Mutating a nanobody against ribosomal RNA large subunit methyltransferase H

The target is ribosomal RNA large subunit methyltransferase H from an Actinomycetes bacterium.

Target sequence: MRILLVAVGKVRPPYADDVDHYAKHLRPRATVEQVEVKDAAAAIARIPSGATVVQMDPTGVQMDSPTFAKFISDRQMEGKTVCFLIGGPNGIDYPAAQHKISFGVMTLPHQLARVVLLEQLLRAHAILAGEPYHR

Starting nanobody, numbered sequentially along the chain: QVQLQESGGGLVQPGGSLRLSCAASGSIISGYIVGWYRQAPGKQREPVAISYNEGRAVYAEPVKGRFTISRDNAQNKVYLQMNSLKPEDTAVYYCWLRSRETNRESWGQGTQVTVSS

Folding the sequences together gives this model.
């Protein structure tokens, strides 16, 4: 499964350590690329042609971890690149996103939202493999 | 398949204006996200302006306030009005569409814009 994470803005310490941690552990399980861009136009430009686009958005569908694992499994069966869009401090709006997913009702800083997405991707792959996950 | 043809490029002095046009055939542009990209010599192709629909657009920071993207659905055309042109705007400008349903892209062949005294 090929995953592209397009984030508006950079992660900095302390968040950069957590981003690196989860990306490292994801590497054996999925091809995950991360791209940092400076604005919404640049984010849209980095969406691969024909990719399934998932916008991370507080108004999106709320999922628990087993539901997110099923979502990932369904995307694996489609054989397309999955592109996650993460907005900066001002958010991002991409009306052609195929899916909108929420981390929950609370607003997260964009750097923490990026860490949470990577953690949940790792957890989803562990669930799908039937492996224990202890965070 | 959508085919795209740009026109309206050329040589212009700093501070001048140009209007680029993109004619689409093979499909109706109202079902697409449309935009303009540019590529300067030795640089990667970069977005300039992207229109989601009538009245909703995003612009790259270097062109905000100077460039305006617009659509003409009756003529099946996309435009880029470029004002207050600078030498840094010198590039090949590409018309671009993206399907709202599949995210598949289509590109034009490009039109040269040169801003020089």
């Amino acid at each position: 499964m090929r995953i592209l994470l397009v984030a508006v803005g950079k992660v900095r310490p302390p968040y950069a350590d957590d981003v690196d941690h989860y990306a490292k552990h994801l590497r054996p399980r999925a091809t995950v690329e991360q791209v940092e861009v400076k604005d919404a136009a640049a984010a849209i430009a980095r969406i691969p042609s024909g990719a399934t686009v998932v916008q991370m958005d507080p108004t999106g569908v709320q999922m628990d971890s087993p539901t997110f694992a099923k979502f990932i499994s369904d995307r694996q069966m489609e054989g397309k690149t999955v592109c996650f869009l993460i907005g900066g401090p001002n958010g991002i709006d991409y009306p052609a996103a195929q899916h909108k997913i929420s981390f929950g009702v609370m607003t997260l800083p964009h750097q923490l939202a990026r860490v949470v997405l990577l953690e949940q991707l790792l957890r989803a792959h562990a669930i799908l493999a039937g492996e224990p996950y202890h965070r | 398949q959508v085919q795209l043809q740009e026109s309206g490029g050329g040589l212009v002095q700093p501070g001048g204006s140009l209007r680029l046009s993109c004619a689409a055939s093979g499909s109706i542009i109202s079902g697409y996200i449309v935009g303009w990209y540019r590529q300067a010599p030795g640089k990667q192709r970069e977005p300039v302006a992207i229109s989601y629909n009538e009245g909703r657009a995003v612009y790259a920071e270097p062109v905000k306030g100077r460039f305006t993207i617009s659509r003409d659905n009756a003529q099946n055309k996309v435009y880029l009005q470029m004002n207050s042109l600078k030498p840094e705007d010198t590039a090949v400008y590409y018309c671009w569409l993206r399907s709202r349903e599949t995210n598949r892209e289509s590109w034009g062949q490009g039109t040269q814009v040169t801003v020089s005294s």

Every structure and binding outcome here is computed, and none is measured.

1. What does T102A do to the starting nanobody, the first template, whose CDR3 residue T102 only grazes the target's G50 and A51? Predicted affinity decreases sharply, and the mutant cannot be placed reliably on the target. Such light contacts do not explain the loss. Threonine's hydroxyl or branched shape may help hold the loop so that its neighbor N103 can make its hydrogen bonds.

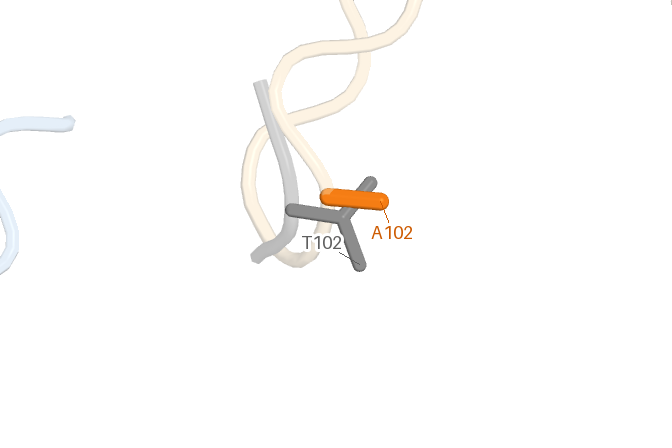
T102A is shown with no target residue near enough to draw, in the close-up colors of gray for the old side chain, orange for the new and blue for the target. Dashes in these pictures mark polar contacts in a single prediction; a bond that most other predictions lack is treated as absent in the text.

2. In CDR3, R98 lies against the target's I47 and hydrogen-bonds to the backbone of I44 and I47, so what follows from R98Q? The result is a large decrease in predicted affinity, with no dependable binding position. Glutamine can donate hydrogen bonds, but it is shorter than arginine and uncharged. It probably cannot serve the backbone carbonyls at the end of this target helix as arginine does.

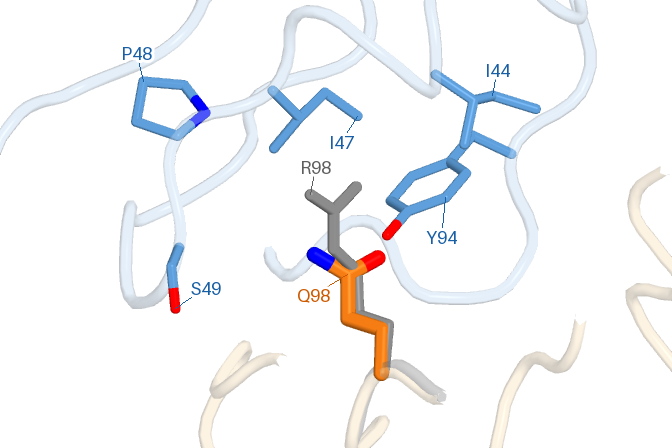
R98Q is shown with target residues I44, I47, P48, S49 and Y94.

3. How does the nanobody respond to I33V in CDR1, where isoleucine rests against the target's Y94? Its predicted affinity decreases steeply, and the model is unsure where it sits. Valine is also nonpolar and branched, but it is one carbon smaller. That carbon may be needed to fill the space beside the tyrosine ring.

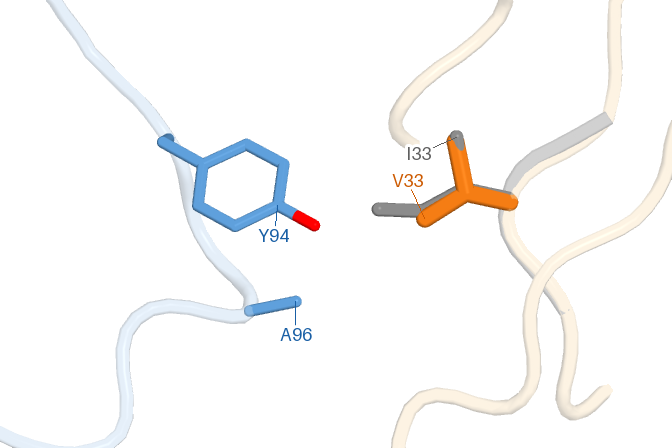
I33V is shown with target residues Y94 and A96.

4. What happens with V58R, at a CDR2 position that touches A41 on the target helix? Predicted affinity decreases greatly, and no trustworthy complex emerges. A small nonpolar side chain is a natural partner for an alanine on a helix face. Arginine likely brings too much bulk, along with a charge that is costly to bury.

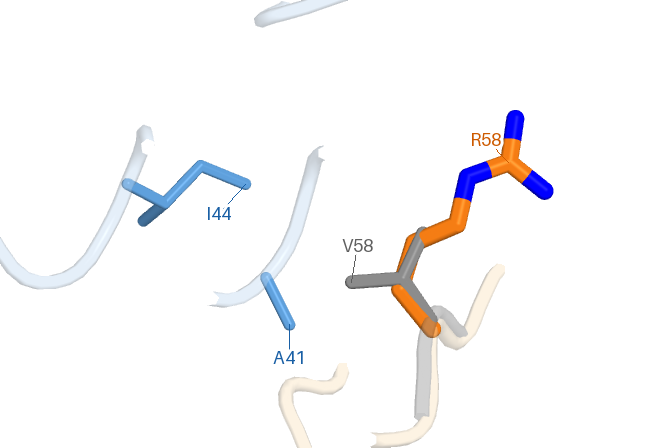
V58R is shown with target residues A41 and I44.

5. N103 in CDR3 bonds backbone to backbone with the target's G50, and also hydrogen-bonds to Y94, Q98 and the backbone of A51, so how does N103L fare? A large decrease in predicted affinity follows, and the binding position becomes uncertain. Leucine is close to asparagine in size, but its side chain cannot form hydrogen bonds. It would presumably leave several polar target groups covered and without a partner.

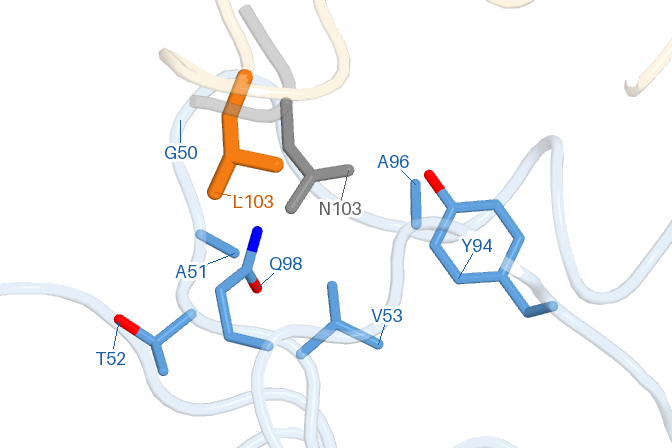
N103L is shown with target residues G50, A51, V53, Y94, A96 and Q98.

6. What comes of R100L, which replaces a CDR3 arginine that leans on the target's A96? Predicted affinity increases greatly, and this mutant becomes the template. L100 touches both P95 and A96, a nonpolar patch that probably suits leucine better than a long, charged side chain. Elsewhere, the nanobody's W96 gains contact with the target's I44, and N103 trades its hydrogen bond to the backbone of A51 for one to that of A96. The gain comes even though the nanobody's E54 now lies near the target's D93, which is also negative.

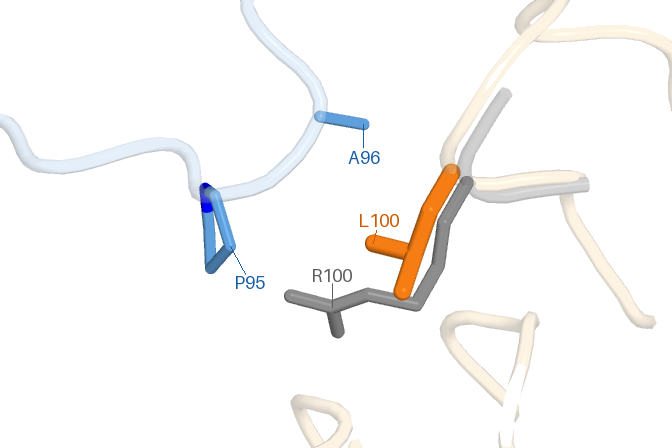
R100L is shown with target residues P95 and A96.

7. On the R100L template, what is the effect of R104K, at a CDR3 position that only brushes the target's S49 and G50? Predicted affinity is essentially unchanged, so the template stays. Lysine keeps the positive charge and the same faint contacts, which suggests that little here depends on arginine in particular. The nanobody's E54 is no longer close to the target's D93, but this brings no evident benefit.

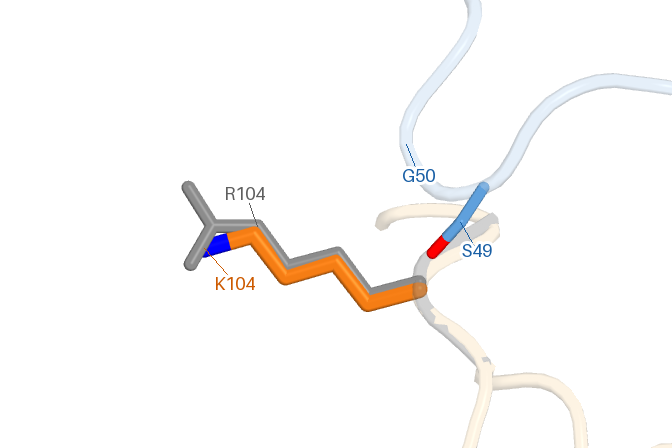
R104K is shown with target residues S49 and G50.

8. Does anything change with I28S, at a CDR1 position that has no lasting contact with the target? Predicted affinity holds about level, and the mutation is not kept. Serine makes no steady contact either. Exchanging a nonpolar side chain for a small polar one probably matters little this far from the interface.

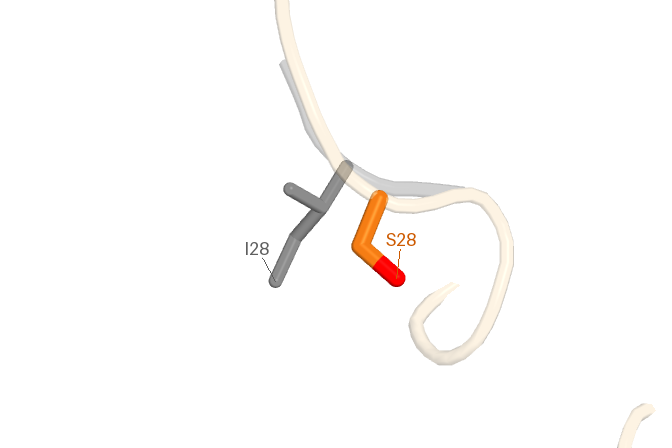
I28S is shown with no target residue near enough to draw.

9. What about R98K, now that the template's R98 lies along the target's I47 and hydrogen-bonds to its backbone and to Y94? Predicted affinity decreases heavily, and the mutant finds no convincing position. Lysine preserves the charge, so charge alone appears insufficient. Taken with R98Q, this points to arginine's long reach and flat guanidinium group, which can donate hydrogen bonds in several directions at once.

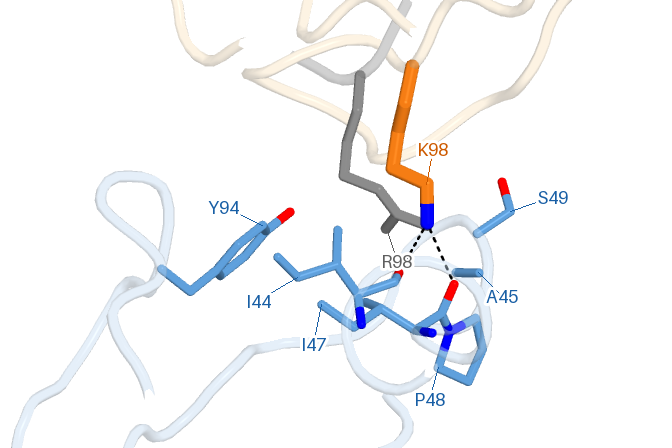
R98K is shown with target residues I44, A45, I47, P48, S49 and Y94.

10. How does I33V play out on the R100L template, where I33 still meets the target's Y94? Once again there is a steep decrease in predicted affinity and no reliable placement. The added contacts that come with L100 do not make up for the shorter side chain. Seeing this in both backgrounds strengthens the inference that isoleucine's full length is needed.

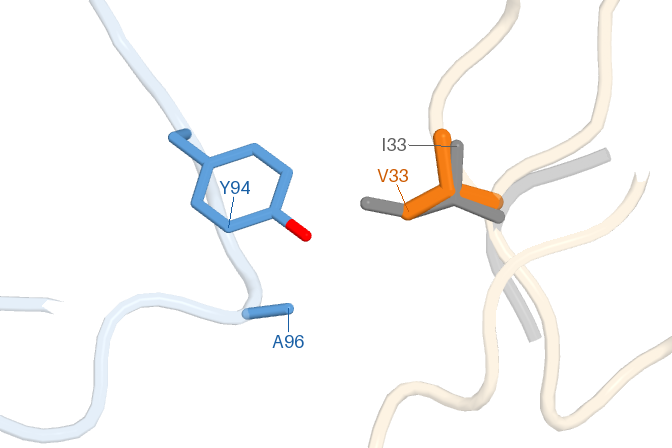
I33V is shown with target residues Y94 and A96.

11. Y52 in CDR2 touches the target's I44 and P95 and hydrogen-bonds to the backbone of D93, so where does Y52T lead? It leads to a large decrease in predicted affinity. The nanobody shifts on the target, and T52 retains only the contact with P95. The nanobody's W96 also loses I44, while E54 moves away from the target's D93. Threonine is probably too short to span I44 and P95, leaving the nonpolar center of the interface underfilled.

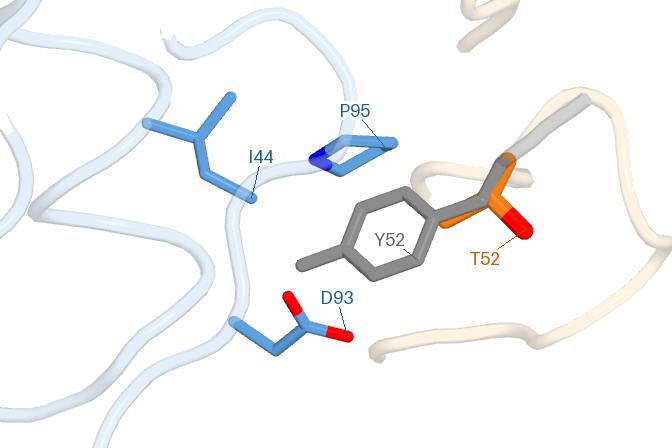
Y52T is shown with target residues I44, D93 and P95.

12. What does N103H do, given that the template's N103 nestles against the target's G50 and Y94 and hydrogen-bonds to Y94, Q98 and the backbone of G50 and A96? Predicted affinity decreases sharply, leaving the arrangement of the complex in doubt. Histidine can form hydrogen bonds, but its ring is bulkier and presents them at different angles. Since leucine also fares badly, the site seems to need both the compact size and the polarity of asparagine's amide.

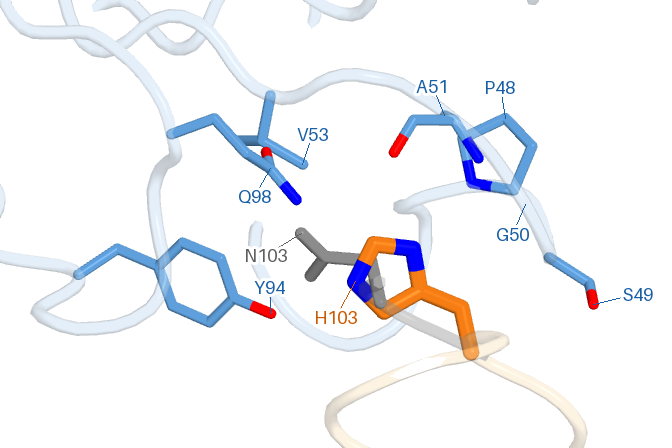
N103H is shown with target residues P48, S49, G50, A51, V53, Y94 and Q98.

13. How does Y52L compare with the template, whose tyrosine contacts the target's I44 and P95 and bonds to the backbone of D93? Predicted affinity increases, and the mutant, carrying R100L+Y52L, becomes the template. L52 gives up the hydrogen bond but keeps both nonpolar contacts. The nanobody's I33 now also reaches P95, and N103 regains its bond to the backbone of A51 while resting less on Y94, to which it still hydrogen-bonds. E54 moves away from the target's D93, but it also does so with Y52T and R104K, so that alone is an unlikely explanation. More probably, leucine is long enough to bridge I44 and P95, unlike threonine, and fits between them more snugly than tyrosine.

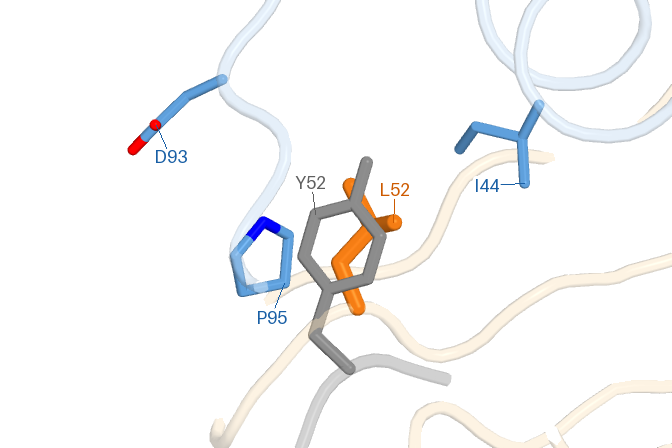
Y52L is shown with target residues I44, D93 and P95.

14. With R100L+Y52L in place, what does I28S do at a CDR1 position that still lacks a steady target contact? There is no appreciable change in predicted affinity, and the template keeps its isoleucine. Serine again stays clear of the target, consistent with this position contributing little to binding.

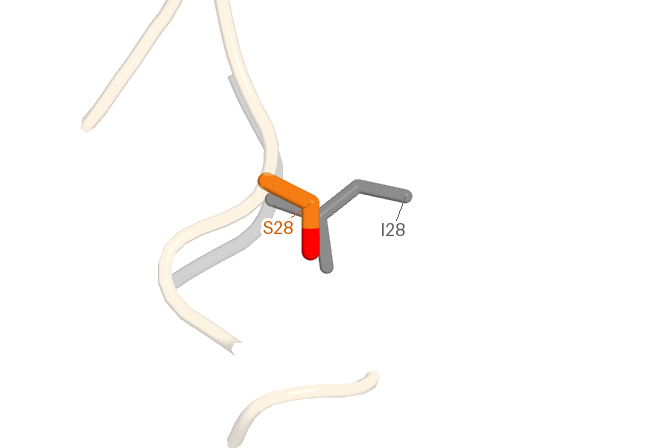
I28S is shown with no target residue near enough to draw.

15. What results from E105L in CDR3, where glutamate sits against the target's S49 and hydrogen-bonds to it through its own backbone? Predicted affinity decreases greatly, and the model cannot settle on a complex. Leucine could in principle make the same backbone bond, so the contacts do not fully explain this. Glutamate may suit the polar surroundings of S49 better, or it may help hold CDR3 in shape.

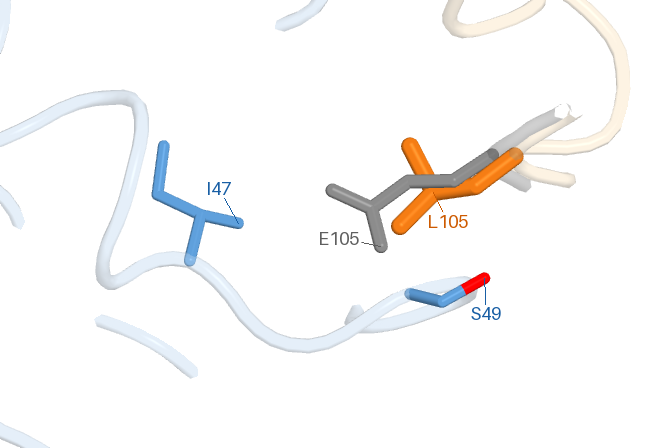
E105L is shown with target residues I47 and S49.

The best design overall is R100L+Y52L, with a confidently modelled interface and a large increase in predicted affinity over the start.

Final sequence: QVQLQESGGGLVQPGGSLRLSCAASGSIISGYIVGWYRQAPGKQREPVAISLNEGRAVYAEPVKGRFTISRDNAQNKVYLQMNSLKPEDTAVYYCWLRSLETNRESWGQGTQVTVSS

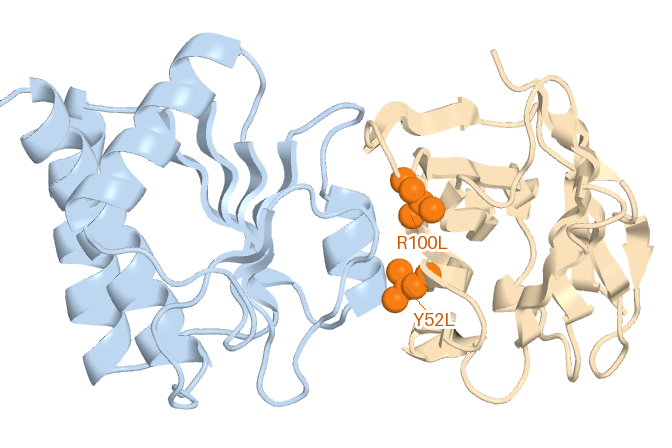
The whole final complex is shown with the target in pale blue, the nanobody in pale orange and the side chains of L52 and L100 as orange spheres.

What does this target want from a binder? The predictions favor well-fitted nonpolar side chains over its I44, Y94, P95 and A96. On the nanobody, that means leucine at 52 to bridge I44 and P95, leucine at 100 to cover P95 and A96, and isoleucine at 33 against Y94 and P95. The compact V58 meets the target's A40 and A41. The nanobody's Y37, P47, I50 and W96 cover more of that helix, though none is tested by mutation.

Beside this patch, the predictions favor precise hydrogen bonding from CDR3. Arginine at 98 engages the target's Y94 and I47 backbone, while asparagine at 103 links Y94 and Q98 with the backbone of G50, A51 and A96. The nanobody's E105, next to the target's S49, is best retained, as is T102 despite its slight contact.

The changes to avoid, by these predictions, are shortening I33, putting a residue as small as threonine at 52, placing a bulky charge at 58, and replacing R98 or N103 even with similar residues. Serine at 28 and lysine at 104 are tolerated but offer no predicted gain.